# A nanobody against a C-type lectin-like protein

The target was C-type lectin domain family 2 member D-like, from Durocryptodira: VALKLGFDPPRSPAVPWCPDGWVGYLGKCYYFSEAEGNWTFSQSNCSSFGASLATIDTLPEKAFMLRYKGLSEHWIGLRREEGEPWRWVNGAEFNNLFEIRANGNCAYLNDKAVGSSWCHTLRNWICAQRDAYTKD

The starting nanobody was: QVQLQESGGGLVQPGGSLRLSCAASGSISSIAMMGWYRQDPGKGRELVALINSRGTTLYAGSVKGRFTISRDNAKNTVYLEMSSLKPEDTAVYYCNAEVLIGRFSDEQFWGQGTQVTVSS

In silico complex, binder last:
């Protein structure tokens, strides 16, 4: 898959790539919350838009998310049950694409990397969904 | 090492009020989150209220409108103002702090707990 900004031709002028307030990147739309919440609340909020907490499939995607989120820590859609492997919200097992620091059960992006902490910590969050042109 | 010291628990009549305090001391670089949990015998700890360093709060539904969490960042202290207390609020209340140790580690610390008993 070519890594490009999410604004490619051909596009329908009447149907925007992403909803207002969302940022497009390579076939996905991302929402960077202004509010803070725990991991579960964050996932529920994303689900109310038909999205989920963001998954990360490639290192360029991770870099994009780190740049756009700014300095605040943001939850992502990666968690584990105590003592079990990390799993994305879409059900896929984590493939060790990047290191997850610390010993928590819910993952977040800090200013440069992925950390983990208690799932009840109040942070901003990132939702993601496929853009309008890739949904059918 | 971080230590948490709770105070303010006790016996109170239904409809009464209590103020819990929890002070953090020790080797503290920054405290990202402070909060209160409670536990009935034979059950797991239930979230009561959380507050982060920016003042964002979250309350359990069962206490919303009756309890108020606040923190004094200069004193590394969190407070829980409890009003309109009910018998079902009876529990051991535990203070919790999430402390950032270095840039990539988060550590959780718990107090010893303070008993709150609401009975006539």
């Amino acid at each position: 898959v070519a890594l490009k900004l999410g604004f490619d031709p051909p596009r329908s002028p009447a149907v925007p790539w992403c909803p207002d307030g969302w940022v497009g990147y390579l076939g996905k739309c991302y929402y960077f919350s202004e509010a803070e919440g725990n991991w579960t609340f964050s996932q529920s909020n994303c689900s109310s838009f038909g999205a989920s907490l963001a998954t990360i499939d490639t290192l360029p995607e991770k870099a994009f998310m780190l740049r756009y989120k700014g300095l605040s820590e943001h939850w992502i859609g990666l968690r584990r049950e105590e003592g079990e492997p990390w799993r994305w919200v879409n059900g896929a097992e984590f493939n060790n694409l990047f290191e997850i620091r610390a010993n928590g059960n819910c993952a977040y992006l800090n200013d440069k990397a992925v950390g983990s902490s208690w799932c009840h910590t109040l942070r901003n969050w990132i939702c993601a969904q496929r853009d309008a042109y890739t949904k059918d | 090492q971080v230590q948490l010291q709770e105070s303010g628990g006790g016996l109170v009549q239904p409809g009464g009020s209590l103020r819990l305090s929890c002070a953090a001391s020790g080797s503290i670089s920054s405290i990202a989150m402070m909060g209160w949990y409670r536990q009935d015998p034979g059950k797991g700890r239930e979230l009561v209220a959380l507050i982060n360093s920016r003042g964002t709060t979250l309350y359990a539904g069962s206490v919303k409108g009756r309890f108020t969490i606040s923190r004094d960042n200069a004193k590394n202290t969190v407070y829980l103002e409890m009003s309109s207390l009910k018998p079902e609020d009876t529990a051991v209340y535990y203070c919790n702090a999430e402390v950032l140790i270095g840039r990539f580690s988060d550590e959780q610390f718990w107090g010893q707990g303070t008993q709150v008993t609401v009975s006539s």

At the site, the binder's CDR2 met target loop residues E36 and L122, while framework and CDR3 side chains gathered around target W118, on a strand. CDR3 also reached target R101 and N110. Numbering is sequential along each chain, and residues are the binder's unless marked as the target's. All structures and binding effects here were computed, not measured.

## CDR2 and the CDR3 loop

The first design combined R54A with D106T, and predicted affinity fell. R54 had formed a salt bridge with target E36, whereas D106 had only grazed target A102 and S117. The variant could not be placed reliably, so blaming the missing bridge is an inference.

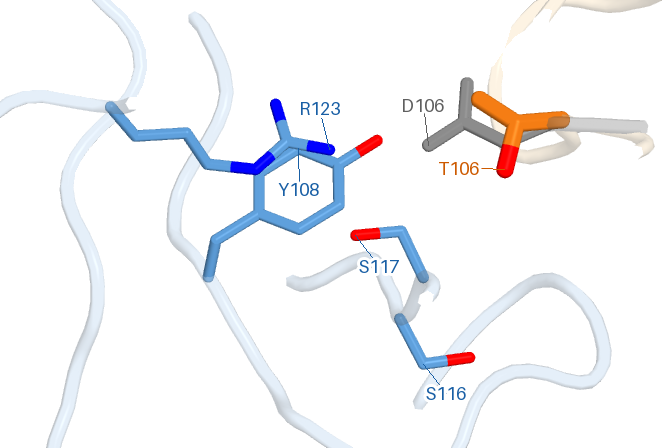
D106T, overlaid on the parent's pose near target Y108, S117 and R123, with the old side chain gray, the new one orange and target residues blue. In every panel, a dashed line is a polar contact in that particular model; the text counts only contacts that most of the models share.

L100R with R103N gave a better predicted binder. L100 had lacked a steady partner, but R100 formed a salt bridge with target E73. R103 had bridged to target D111, leaned on target K112 and made a backbone hydrogen bond with target N110, which N103 merely brushed. The new charge pair may have outweighed those losses. This design became the parent sequence.

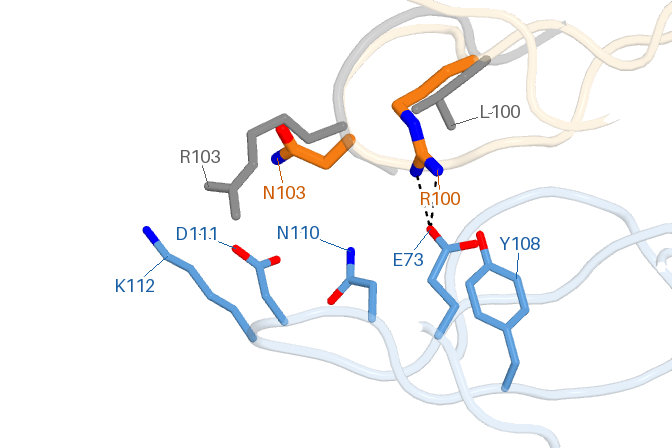
R103N and L100R with target E73, N110, D111 and K112.

N52Y with F104Y was strongly disfavored by the calculation. N52 had hydrogen-bonded to target E36 and the backbone of target L122, and F104 had rested against target R101 and N110. No dependable pose emerged, but tyrosine may have been unable to reproduce the small amide's bonding geometry.

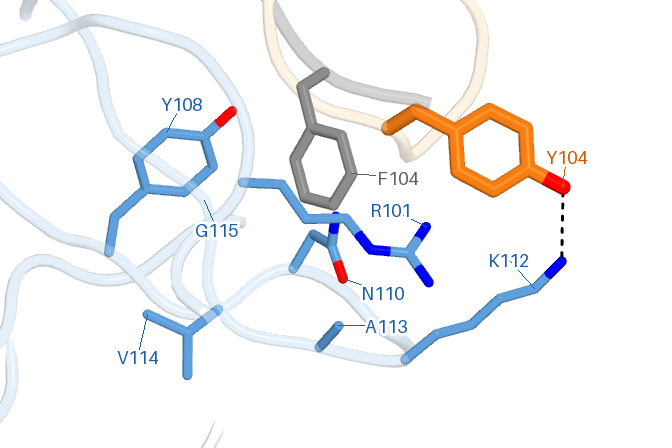
F104Y with target R101, Y108 and N110.

With T56D and R100L, predicted affinity fell sharply. T56 had hydrogen-bonded to target E36, where aspartate would bring two negative charges together, and leucine could not keep the bridge to target E73. Either could have mattered, though the variant's placement was uncertain.

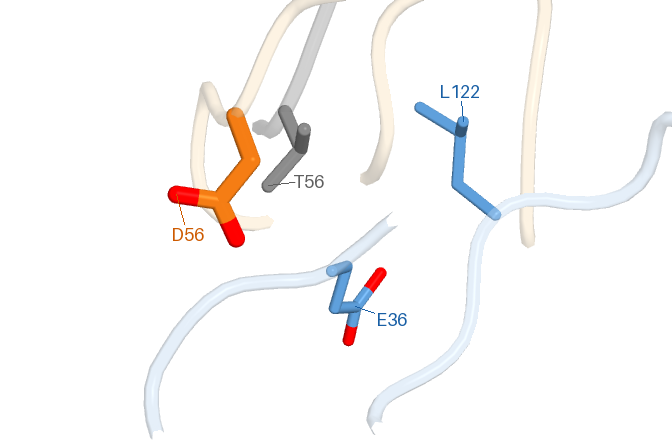
T56D with target E36 and L122.

Pairing N52R with R54E made a much poorer predicted binder. Both original residues had engaged target E36. The model settled on no clear pose; plausibly E54 repelled its former partner, and an arginine at 52 could not stand in.

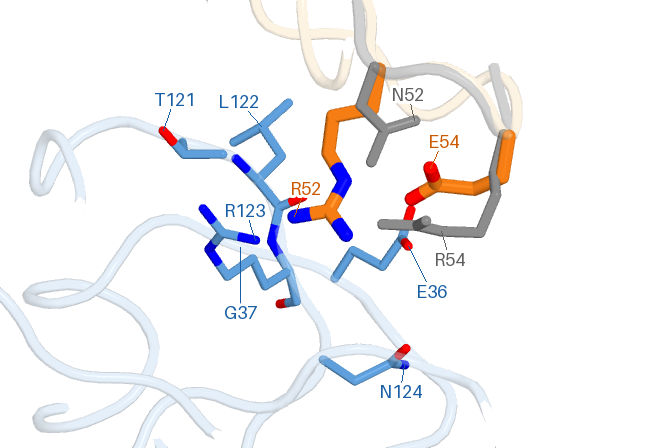
N52R and R54E, overlaid on the parent's pose near target E36, L122 and R123.

The swaps M33L and F104Q were heavily disfavored. M33, in CDR1, had lain against target T121 and L122, and F104 against target R101 and N110. A branched leucine or a polar glutamine might fit these surfaces less well, but there was no trustworthy structure to check.

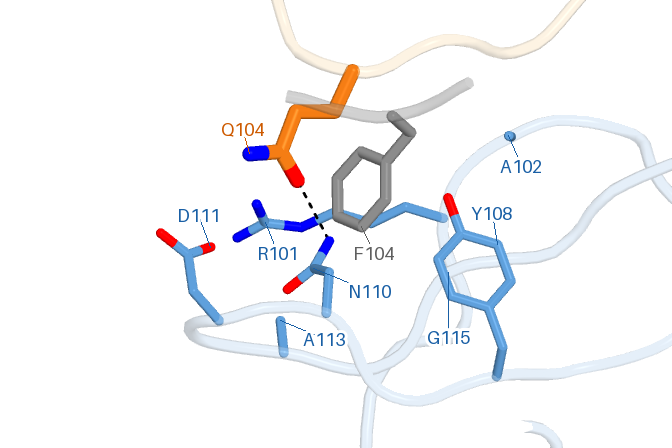
F104Q with target R101, N110 and A113.

## Around target L122 and W118

Predicted affinity rose with L58A and N96F. A58 still touched target L122, and F96 packed against target W118, which N96 had hardly reached. L47 gained contact with target H120 and L50 with target W118, while E98 lost its packing against target T121. A phenyl ring suits tryptophan's broad face, though the smaller residue at 58 may also have helped. Both swaps entered the parent sequence.

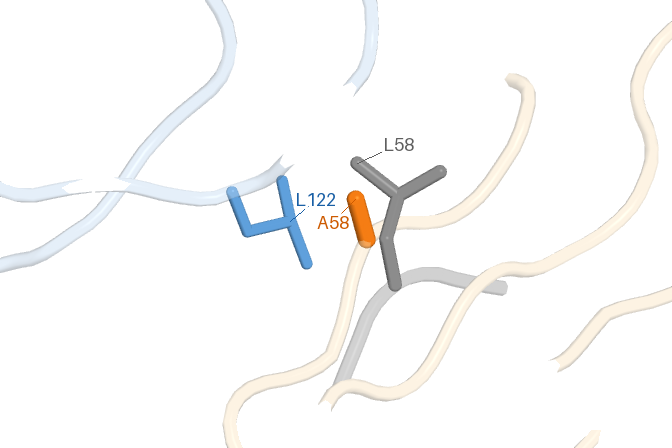
L58A with target L122.

R54N with F104Q lowered predicted affinity greatly. Neutral amides replaced both the charge that paired with target E36 and the ring that covered target R101, N110 and A113. With no reliable pose, the two effects could not be separated.

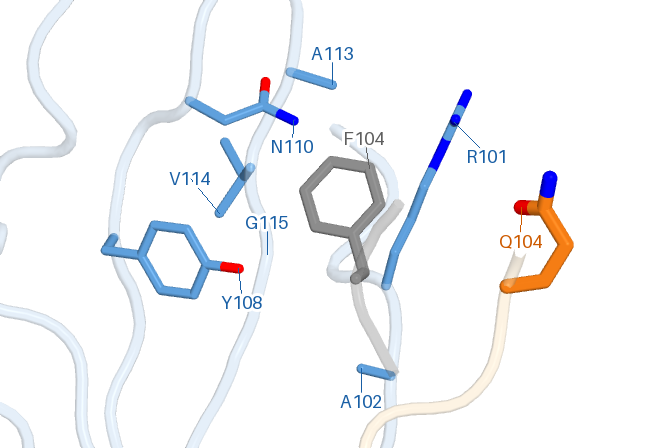
F104Q, overlaid on the parent's pose near target R101, N110 and A113.

The design carrying R54S and T56E was a far poorer predicted binder. Its geometry was unresolved, but it removed a positive charge beside target E36 and replaced a hydrogen-bonding hydroxyl with an acid, probably turning attraction into repulsion.

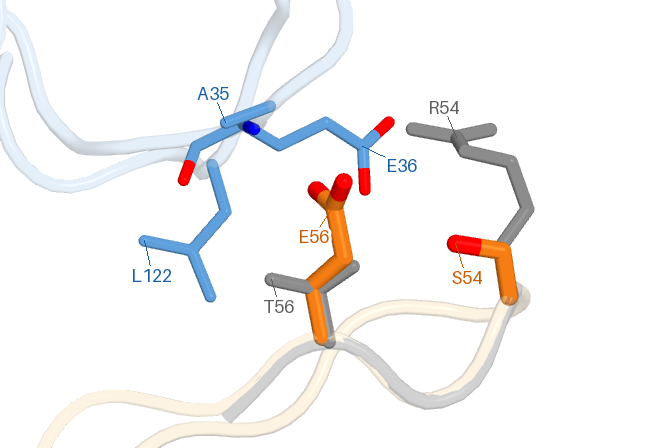
T56E and R54S, overlaid on the parent's pose near target A35, E36 and L122.

F96Y and Q108L together were strongly disfavored. Y96 still lay against target W118, but L108 scarcely reached that ring, which Q108 had packed against. L50 also lost it, while E98 regained packing with target T121. The added hydroxyl or the branched leucine may have disturbed the fit around the tryptophan.

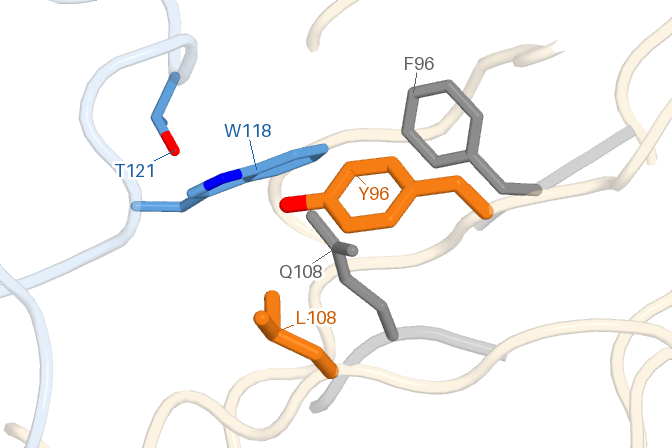
Q108L and F96Y with target W118 and T121.

## The patch at target R101 and N110

After N52L and F104V, predicted affinity dropped steeply. Leucine's side chain could not make the hydrogen bonds from N52 to target E36 and L122, and valine offered less surface than F104 to target R101, N110 and A113. This reading rests on chemistry, since no pose was convincing.

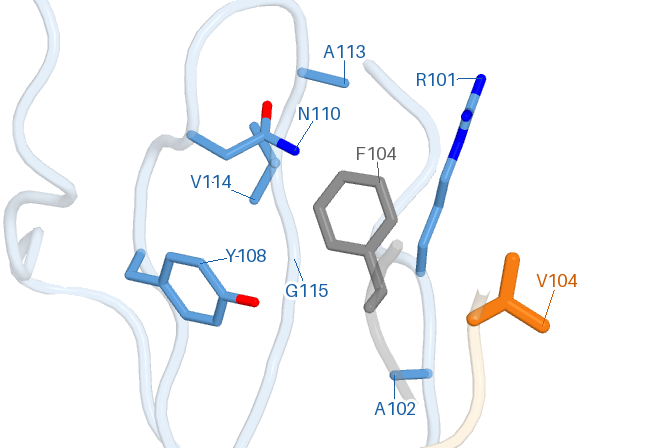
F104V, overlaid on the parent's pose near target R101, N110 and A113.

A58E with F104A yielded a poorer predicted binder. E58 only skimmed target N38 and L122, and A104 gave up the ring's contacts for a faint touch on target A102. L47 and L50 both lost target H120. New contacts, from E98 to the backbone of target W118 and from D106 to target S117, apparently did not compensate.

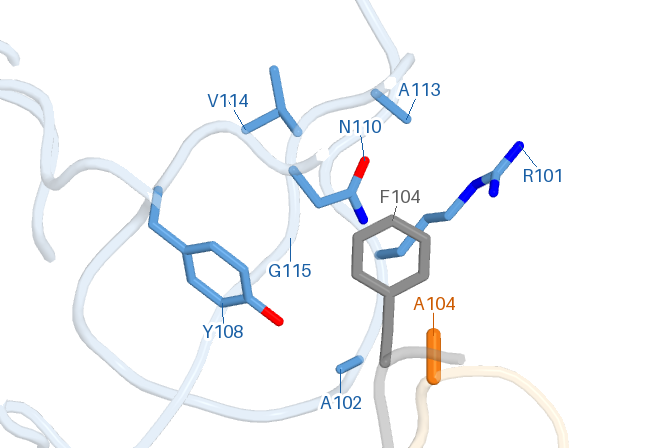
F104A with target R101, A102, N110 and A113.

R54G plus F104P was also tried, and the calculation disfavored it by a wide margin. Glycine removed the side chain bridging to target E36, and proline the aromatic ring beside target R101. Both might also have reshaped their loops, though the binding mode remained undetermined.

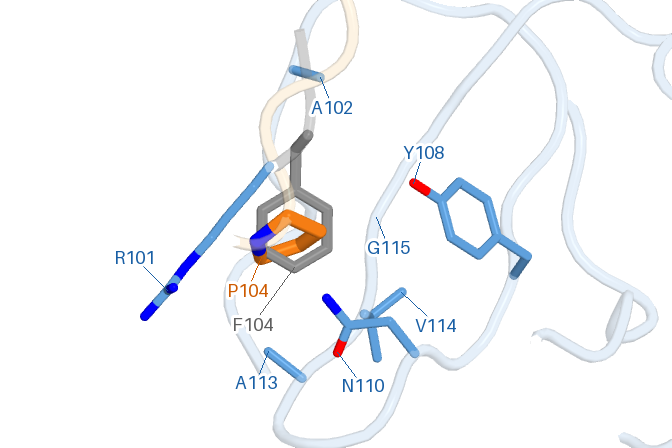
F104P with target R101, N110 and A113.

## The surface from target W118 to R123

A32S with E98V raised predicted affinity. Position 32 made no lasting target contact before or after. V98 traded glutamate's hydrogen bond to target T121 for packing against target W118. Elsewhere, R54 gained a hydrogen bond to the backbone of target L122, and D106 lost a salt bridge to target R123. More nonpolar cover for the tryptophan is a likely explanation, although S32 could have acted indirectly. The parent sequence took up both swaps.

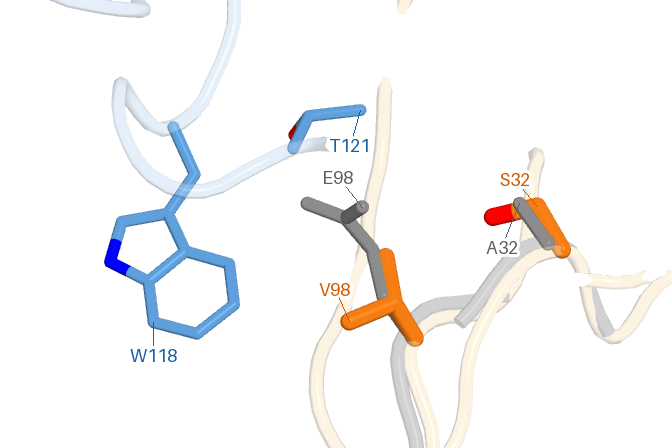
E98V and A32S with target W118 and T121.

L50F with F104Y produced a much poorer predicted binder. F50 met target L122 instead of target W118 and H120. Y104 kept the old ring's contacts, adding target A113 and V114 and a backbone hydrogen bond with target Y108, and D106 regained its bridge. These gains do not explain the fall; losing leucine's packing might.

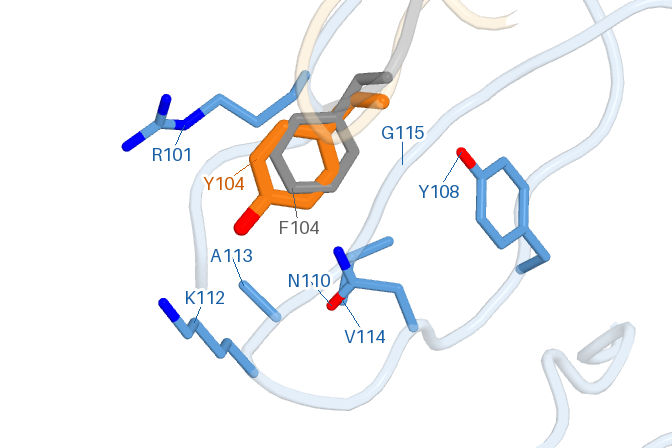
F104Y with target R101, Y108, N110, A113, V114 and G115.

A58L and F96N restored two starting residues, and predicted affinity fell greatly. L58 reached target N38 and F41 as well as target L122, and N96 still touched target W118. However, L47 and L50 lost that tryptophan, and N52 lost its bond to the backbone of target L122. The pair A58 and F96 therefore seemed to help seat other interface residues.

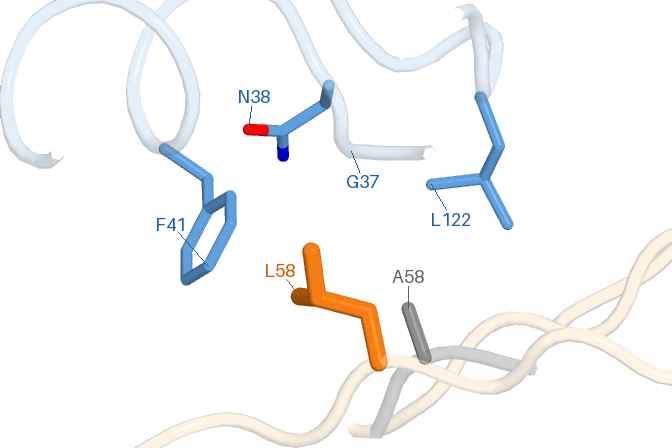
A58L with target N38, F41 and L122.

The combination of L50Q and R100E was heavily disfavored. Q50 hydrogen-bonded to the backbone of target H120 and touched target L122, but it and L47 no longer packed against target W118, although Q108 now did. E100 had no stable contact where R100 had bridged to target E73, and N52 and R54 also lost contacts. Both reduced nonpolar packing and the reversed charge may have contributed.

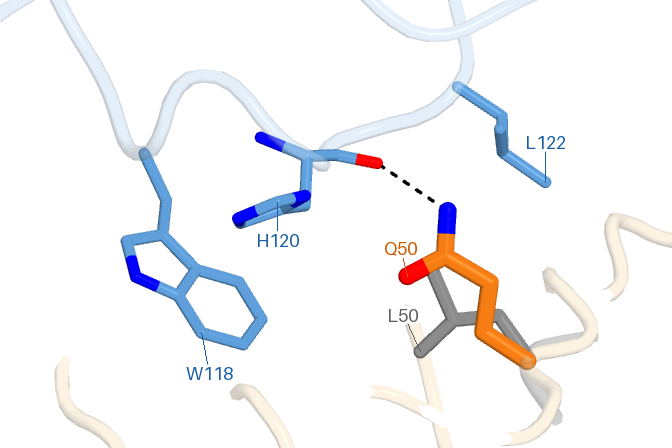
L50Q with target W118, H120 and L122.

## What this target wants from a binder

The best design carried A32S, L58A, N96F, E98V, L100R and R103N. It was a far better predicted binder than the start, with a confidently modelled interface.

Its sequence was: QVQLQESGGGLVQPGGSLRLSCAASGSISSISMMGWYRQDPGKGRELVALINSRGTTAYAGSVKGRFTISRDNAKNTVYLEMSSLKPEDTAVYYCFAVVRIGNFSDEQFWGQGTQVTVSS

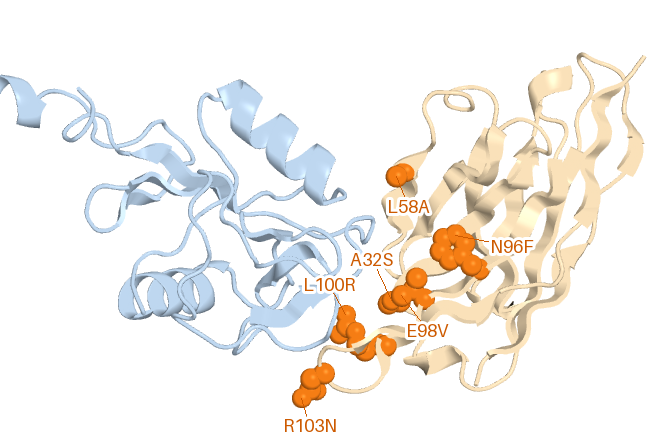
The whole final complex, with the target pale blue, the binder pale orange and side chains that differ from the start as orange spheres.

Because swaps always came in pairs, preferences at single positions remain inferences. Around target W118 and H120, the predictions favored nonpolar side chains: leucines at 47 and 50, phenylalanine at 96 and valine at 98, with M33 and a small A58 against target L122. The target's acids called for complementary partners: N52, R54 and T56 for target E36, and R100 for target E73, despite the like charge of nearby target R123. Phenylalanine at 104 covered target R101 and N110, and every design replacing it was disfavored.

The predictions argued against acids at 54, 56 or 100, against giving up the amide at 52 or the arginine at 54, and against swaps that loosened the packing around target W118, even when they added contacts elsewhere.